User: My target is a DUF6575 domain-containing protein from Gammaproteobacteria, and my starting design is a 63-residue minibinder. How does it sit?

Target: MNLLPTGTQLGKLELLEVYQDVLGPKCFSVKNENTQRFMVYWSGDYDNGQCIKWAYIPVTKPLLASLLNKEVSFHDAFHSSDKLYLATIYTNEVGKPAKVELLNTTSKHLVNLPPVDFEIDFEEACMF

Starting design: NNPLSREELLILRNMAEIPFQAMDVALRRRLARGEDPEEVRRQLRENYEGYQDDMRWYEERLQ

Modelled complex:
């Protein structure tokens, strides 16, 4: 496993869809310029808000459909993924980014991932 | 100081745009559903102001 510059593994991102909006955008999907898709989960604030973590897993179109049809839980998808990209953003004393780390790991216990009872509040039938 | 590289700044700017866009989508859906419109409008304004502050910060360093 190597640590790559953040721009080479994820690339330039474009928002696709937001799936959790009750407490803000905790879960959404993105794609990069190579049409690779990722589901993104806000792992939370750490160190009193000075360290923010975002968890990315690659998703195929079939996996995305299974997630939206509730055939696979978000918990299971994140915990069973072969790849987890963890973007950690550290802020300085004035609240601006000071350091960024992108880690490709299988160590799921290091971060908060979607819990077993995580549910999306997205309804495709209401999206026109 | 520990300056961010240009590559790191470009990546961070792009990554920072996405959550602001996602929040804007979420808030506009709540507004369309009629949920707490005064609070939602306040949050839309705060979100846009935060986005502008962050983009200005990055652009100043990318010159």
């Amino acid at each position: 496993m190597n640590l790559l510059p953040t721009g080479t593994q994820l690339g330039k991102l474009e928002l696709l869809e937001v799936y959790q909006d009750v407490l803000g955008p905790k879960c959404f999907s993105v794609k990069n310029e190579n049409t690779q898709r990722f589901m993104v989960y806000w792992s939370g604030d750490y160190d009193n808000g000075q360290c923010i973590k975002w968890a990315y897993i690659p998703v195929t179109k079939p996996l995305l459909a299974s997630l939206l049809n509730k055939e696979v839980s978000f918990h299971d998808a994140f915990h069973s993924s072969d790849k987890l990209y963890l973007a950690t953003i550290y802020t300085n004393e004035v609240g601006k980014p000071a350091k960024v780390e992108l880690l490709n790991t299988t160590s799921k216990h290091l971060v908060n991932l979607p819990p077993v009872d995580f549910e999306i509040d997205f309804e495709e039938a209401c999206m026109f | 100081n520990n300056p961010l590289s240009r590559e790191e700044l470009l990546i961070l700017r792009n990554m920072a745009e996405i959550p602001f866009q996602a929040m804007d989508v979420a808030l506009r859906r709540r507004l369309a559903r009629g949920e707490d419109p005064e609070e939602v409008r306040r949050q839309l304004r705060e979100n846009y102001e935060g986005y502008q502050d962050d983009m200005r910060w990055y652009e100043e360093r990318l010159q």

Expert: Binding effects and structures alike are computed by a model rather than measured. The binder's first helix supplies most of the interface. Its Leu12, Met15, Ile18 and Ala22 cover a largely hydrophobic surface that includes target Leu15, Phe28, Tyr56, Ile89 and Val100. Binder Asn14 and Arg29 hydrogen-bond to the target backbone, and Arg29 also pairs with target Glu17. From the second helix, Asp54, Trp57 and Tyr58 meet the target loop at Lys96 and Pro97. This design is the reference until a variant outranks it.

User: What happens with E7N, I11S and I18V together?

Expert: The variant ranks worse. All three changes lie in the first helix. Position 7 is marginal with either residue, but Ser11 gives up isoleucine's packing against target Thr6 and Gly7. Val18 keeps target Leu13 and Phe28 while losing Glu14 and Leu15. Reduced hydrophobic contact may outweigh a new salt bridge from binder Glu17 to target Lys12, though no single change can be blamed.

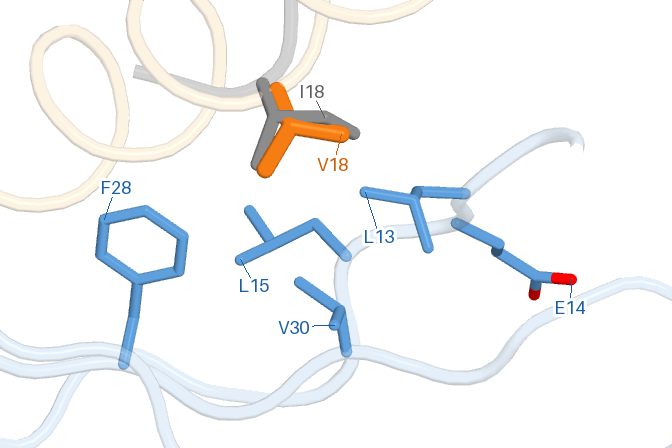
I18V beside target Leu13, Leu15 and Phe28, with the old side chain gray, the new one orange and target residues blue. These views use one predicted model apiece and draw its polar contacts as dashes; the description keeps to bonds found in a majority of the models.

User: And E8W, I18K and W57Q?

Expert: The predicted effect is strongly negative. In the reference, binder Glu8 grazes target Val100, Ile18 sits against target Leu15 and Phe28, and Trp57 covers target Lys96 and Pro97. The variant cannot be placed reliably, so its contacts are unknown. Putting a charge on a hydrophobic patch is one plausible cost, but the changes are not separated.

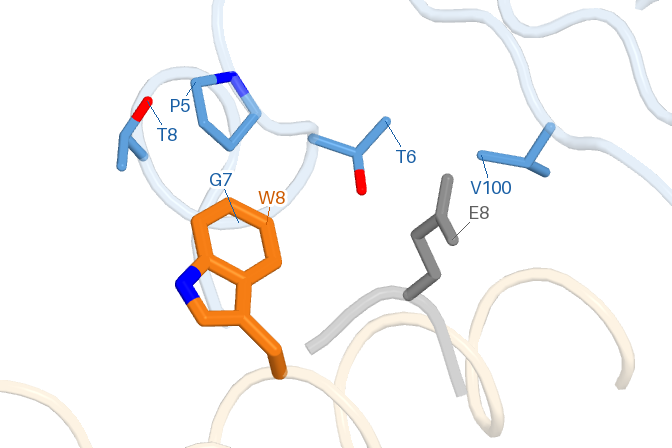
E8W near target Thr6, Thr8 and Val100, with the variant overlaid on the reference pose.

User: What does R42E do?

Expert: It is predicted to be tolerated, ranking about level, and is not kept. Neither side chain at this second-helix position touches the target consistently, which probably explains why reversing the charge matters little.

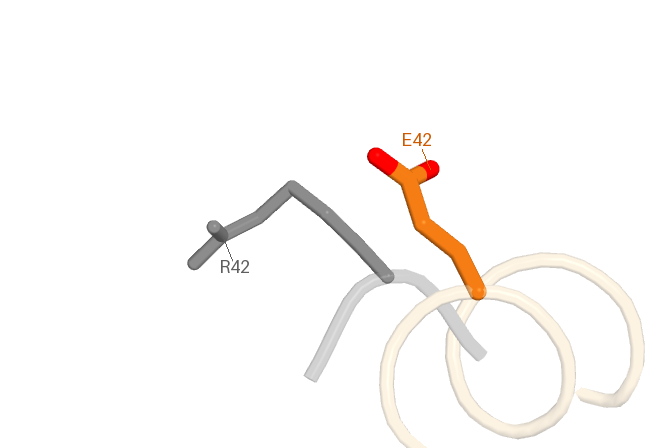
R42E, with no target residue close enough to show.

User: How about Y58L?

Expert: Predicted affinity is lower. Binder Tyr58, in the second helix, rests against target Pro97, whereas leucine finds no lasting partner. Aromatic rings stack well on proline, and contacts gained along the first helix apparently do not compensate.

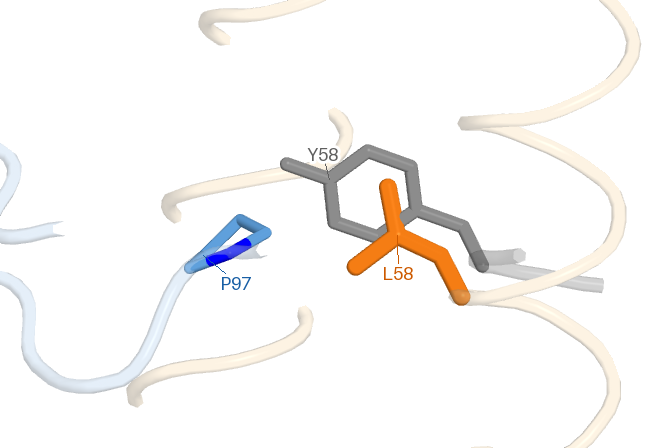
Y58L beside target Pro97.

User: What about A22M?

Expert: This is computed to be highly unfavorable. Binder Ala22, in the first helix, nestles among target Leu15, Pro25 and Phe28. Methionine leaves no dependable binding arrangement, suggesting that the space is too tight for it.

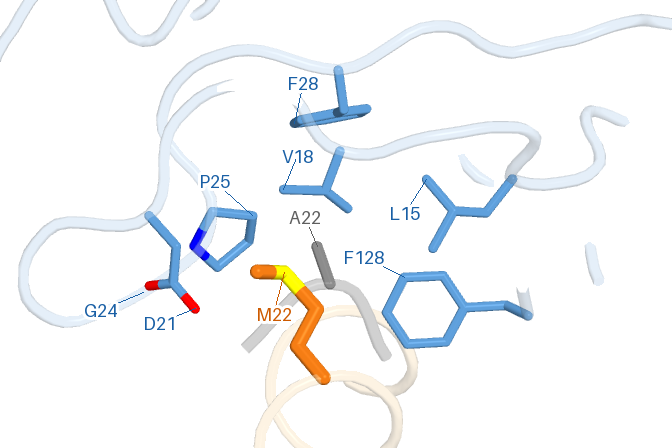
A22M among target Leu15, Val18, Pro25 and Phe28.

User: How does E7W fare?

Expert: Predicted affinity is about unchanged, so the reference stays. Binder Glu7 only brushes target Thr8, while tryptophan reaches target Met1. Hydrogen bonds to the target backbone also appear elsewhere, yet these extra contacts bring no clear benefit.

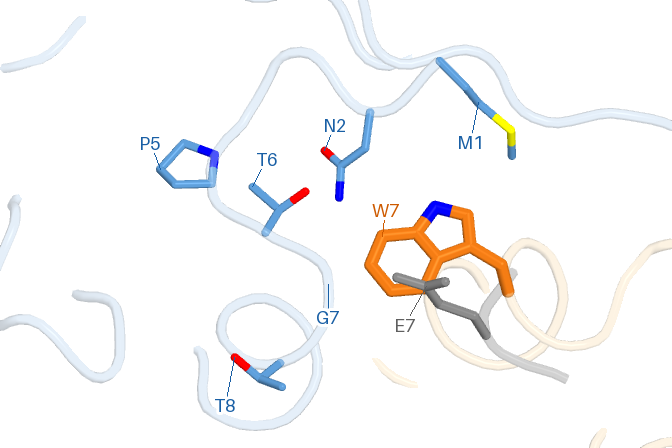
E7W near target Met1 and Thr8.

User: And I11W?

Expert: It ranks about the same and is not carried forward. Binder position 11 trades target Thr6 and Gly7 for Ala87 and Val100. There seems to be room for a large ring here, with one set of contacts replacing another.

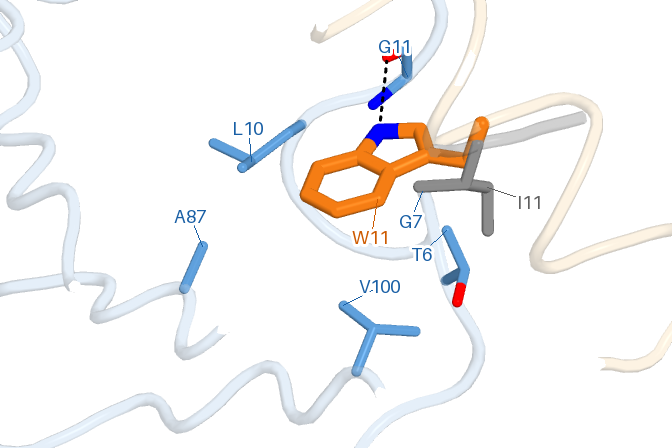
I11W among target Thr6, Gly7, Ala87 and Val100.

User: What does A22L give?

Expert: It ranks far worse. Alanine's fit against target Leu15, Pro25 and Phe28 gives way to a complex too uncertain to interpret. Leucine, like methionine, suits these neighbors chemically, so size is the likely problem.

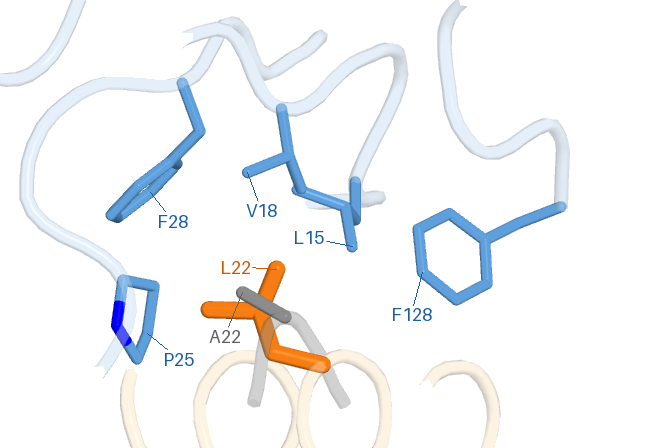
A22L beside target Leu15, Pro25 and Phe28.

User: What about R29P?

Expert: The change is predicted to be damaging. Binder Arg29 forms a salt bridge with target Glu17 and a hydrogen bond to the backbone of target Val18. Proline makes neither, and the binder shifts, with its Ala22 leaving target Phe28. Proline also lacks a backbone amide hydrogen and may distort the first helix.

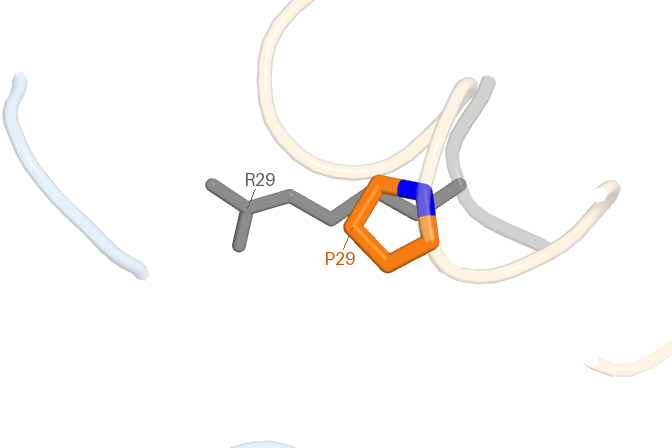
R29P, with the old binder overlaid on the new pose and no target residue near enough to show.

User: What happens with M23R, V25T and A26S?

Expert: The predicted effect is positive, and this variant becomes the reference. On the first helix, Arg23 retains methionine's contacts with target Gly24 and Pro25 and adds a salt bridge to target Asp21. Ser26 hydrogen-bonds to that same aspartate, which alanine merely touches, and reaches target Phe122. Thr25 meets target Val18 just as valine does. Giving the aspartate polar partners plausibly helps, though the credit belongs to the group.

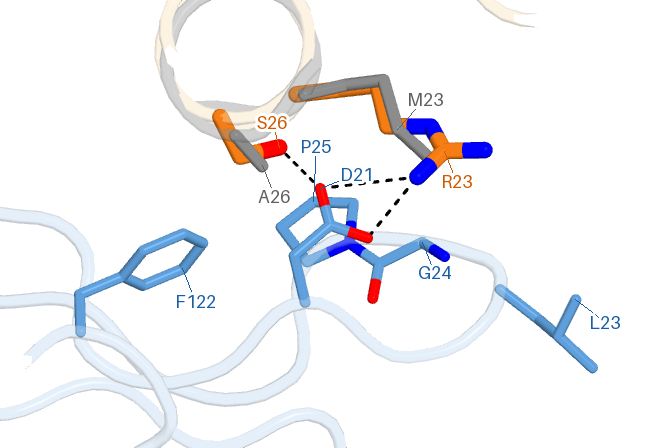
M23R and A26S near target Asp21, Gly24, Pro25 and Phe122.

User: And R33A on that design?

Expert: Predicted affinity is higher, so Ala33 joins the reference. Binder Arg33, late in the first helix, forms a salt bridge with target Glu124, while alanine has no persistent contact. Far away, binder Leu4 gains target Pro97. The contacts do not readily explain the improvement.

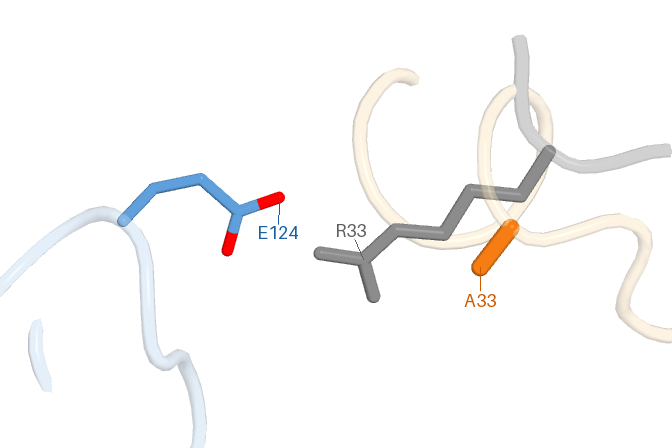
R33A near target Glu124.

User: What does I18V do by itself?

Expert: It ranks worse, and Ile18 stays. Valine, one carbon smaller, still meets target Leu13, Leu15 and Phe28 but loses Glu14. The salt bridge from binder Asp54 to target Lys96 also disappears. Isoleucine seems to fill this patch more completely.

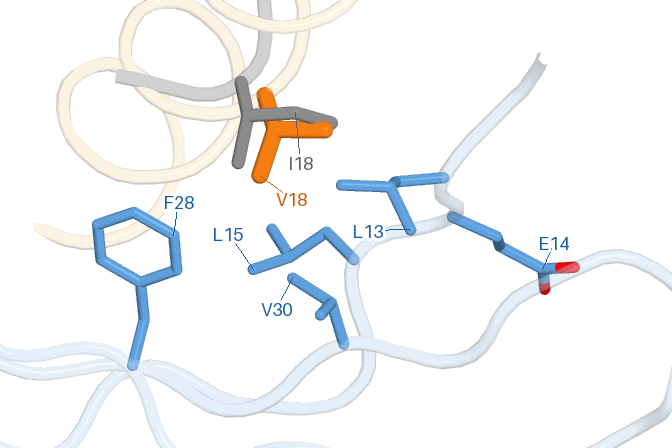
I18V among target Leu13, Glu14, Leu15 and Phe28.

User: How about R23E?

Expert: This is predicted to be severely damaging. Binder Arg23 touches target Gly24 and Pro25 and pairs with target Asp21, while glutamate keeps only the proline contact. Replacing attraction to the aspartate with repulsion is the likely cause.

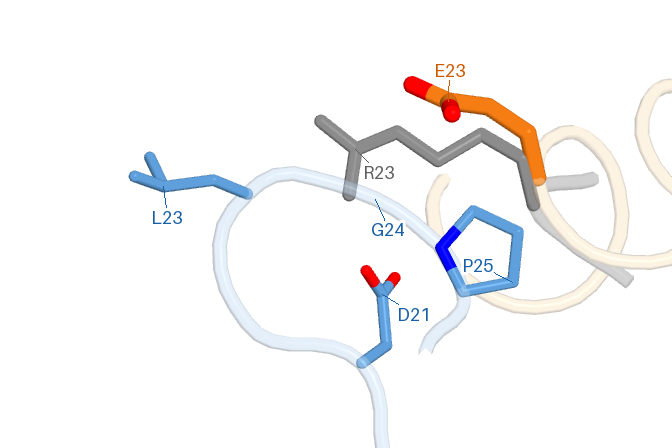
R23E beside target Asp21, Gly24 and Pro25.

User: And E7F?

Expert: Predicted affinity is much lower. Binder Glu7 has no stable partner in this reference, and phenylalanine only skims target Leu4. That does not account for so large a drop. Since tryptophan is tolerated here in the starting design, a simple rule against aromatic residues does not fit either.

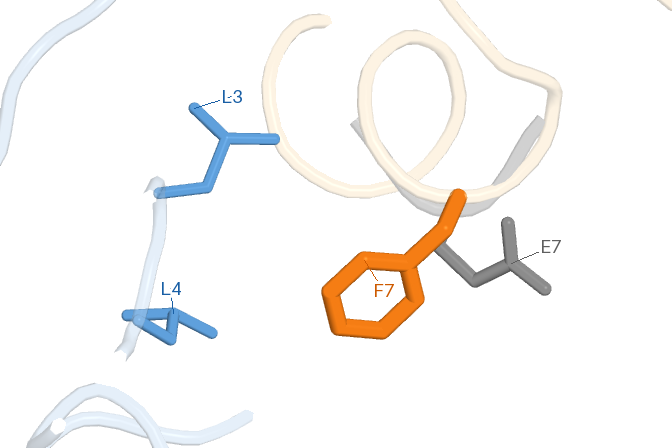
E7F near target Leu3 and Leu4.

User: What about E7D, I11F and S26A together?

Expert: The combination is computed to be unfavorable and is dropped. Binder positions 7 and 11 have little or no target contact in the reference. Now both touch target Thr6, and Phe11 adds target Ala87 and Val100. However, Ala26 loses serine's hydrogen bond to target Asp21 and its contact with target Phe122. The binder also moves, drawing its Ile18 away from target Leu13 and Glu14. These losses may outweigh the gains, but the individual effects remain unresolved.

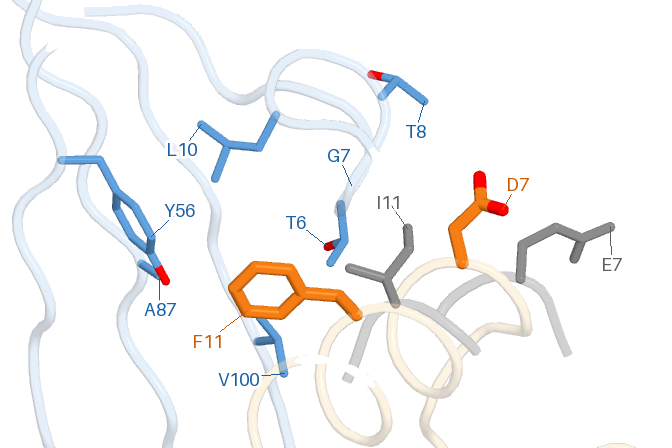
I11F and E7D near target Thr6, Ala87 and Val100.

User: How does P19E fare?

Expert: It is predicted to be advantageous and enters the reference. Binder Pro19 lies against target Trp54, whereas Glu19 meets target Pro25. Binder Met15 moves from target Tyr56 to Trp54 and Ile89, while binder Ala22 loses target Val18 and Phe28. No new salt bridge appears, so the benefit may come from this repacking or from removing a proline within the first helix.

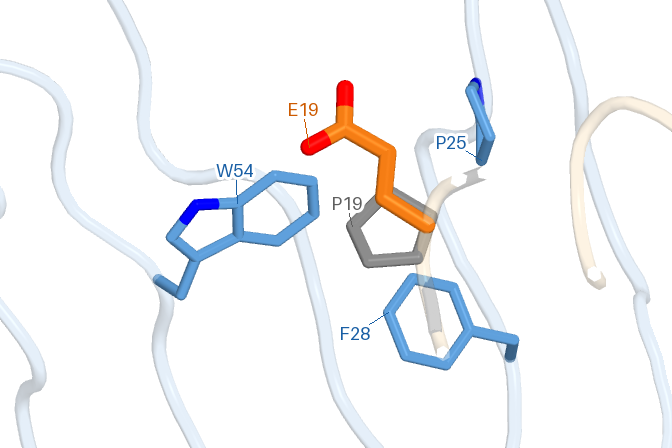
P19E among target Pro25, Phe28 and Trp54.

User: What does A22V do?

Expert: The predicted effect is negative, so alanine stays. Binder Ala22 touches target Leu15 and Pro25, while valine contacts target Leu15, Val18, Asp21 and Phe28. Nearby, binder Glu19 and Arg23 lose target Pro25, and binder Ser26 loses its hydrogen bond to target Asp21. Even modest extra bulk seems to pry the neighbors away, consistent with the methionine and leucine variants.

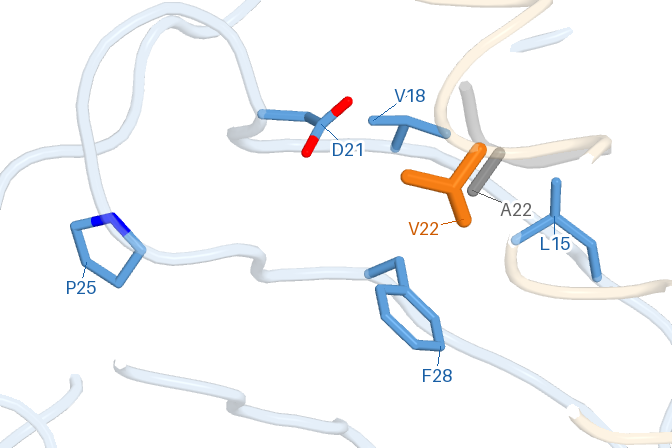
A22V among target Leu15, Val18, Asp21, Pro25 and Phe28.

User: Which design is best overall?

Expert: The one carrying P19E, M23R, V25T, A26S and R33A. It ranks far better than the start and its interface is predicted with confidence, though whether it really binds is unknown.

Final design: NNPLSREELLILRNMAEIEFQARDTSLRRRLAAGEDPEEVRRQLRENYEGYQDDMRWYEERLQ

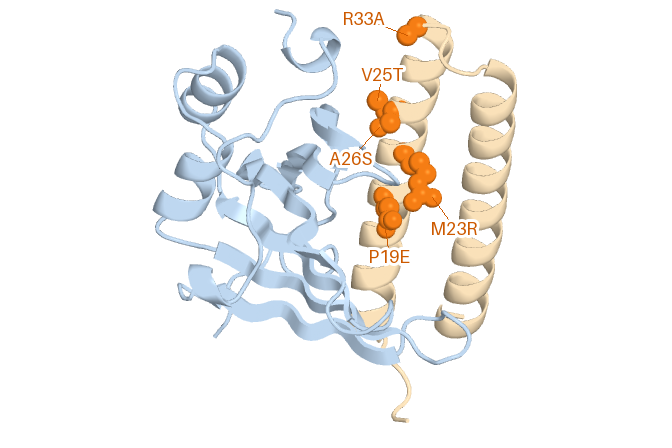
The whole final complex, with the target pale blue, the binder pale orange and side chains that differ from the start as orange spheres.

User: What does this target want from a binder?

Expert: The predictions favor a helix with a closely fitted hydrophobic face. Binder Leu12 and Met15 cover the region around target Trp54, Ile89 and Val100, Ile18 fills the patch at target Leu13, Leu15 and Phe28, and a small Ala22 allows close approach. On the second helix, aromatic Trp57 and Tyr58 lie against target Pro97, though only Tyr58 is tested alone.

Polar residues frame that face. Binder Asn14 bonds to the backbone of target Leu13, Ser26 to target Asp21, and Arg29 to target Glu17 and the Val18 backbone. Binder position 23 strongly prefers arginine to glutamate, although its salt bridge is absent from the final model. Glutamate is favored over proline at 19, and alanine over arginine at 33.

The predictions argue against enlarging binder Ala22, shrinking Ile18, replacing Tyr58 with leucine, putting proline at 19 or 29, or placing negative charge at 23, beside target Asp21. Large aromatic residues at binder positions 7 and 11 bring no predicted gain, even when they add contacts.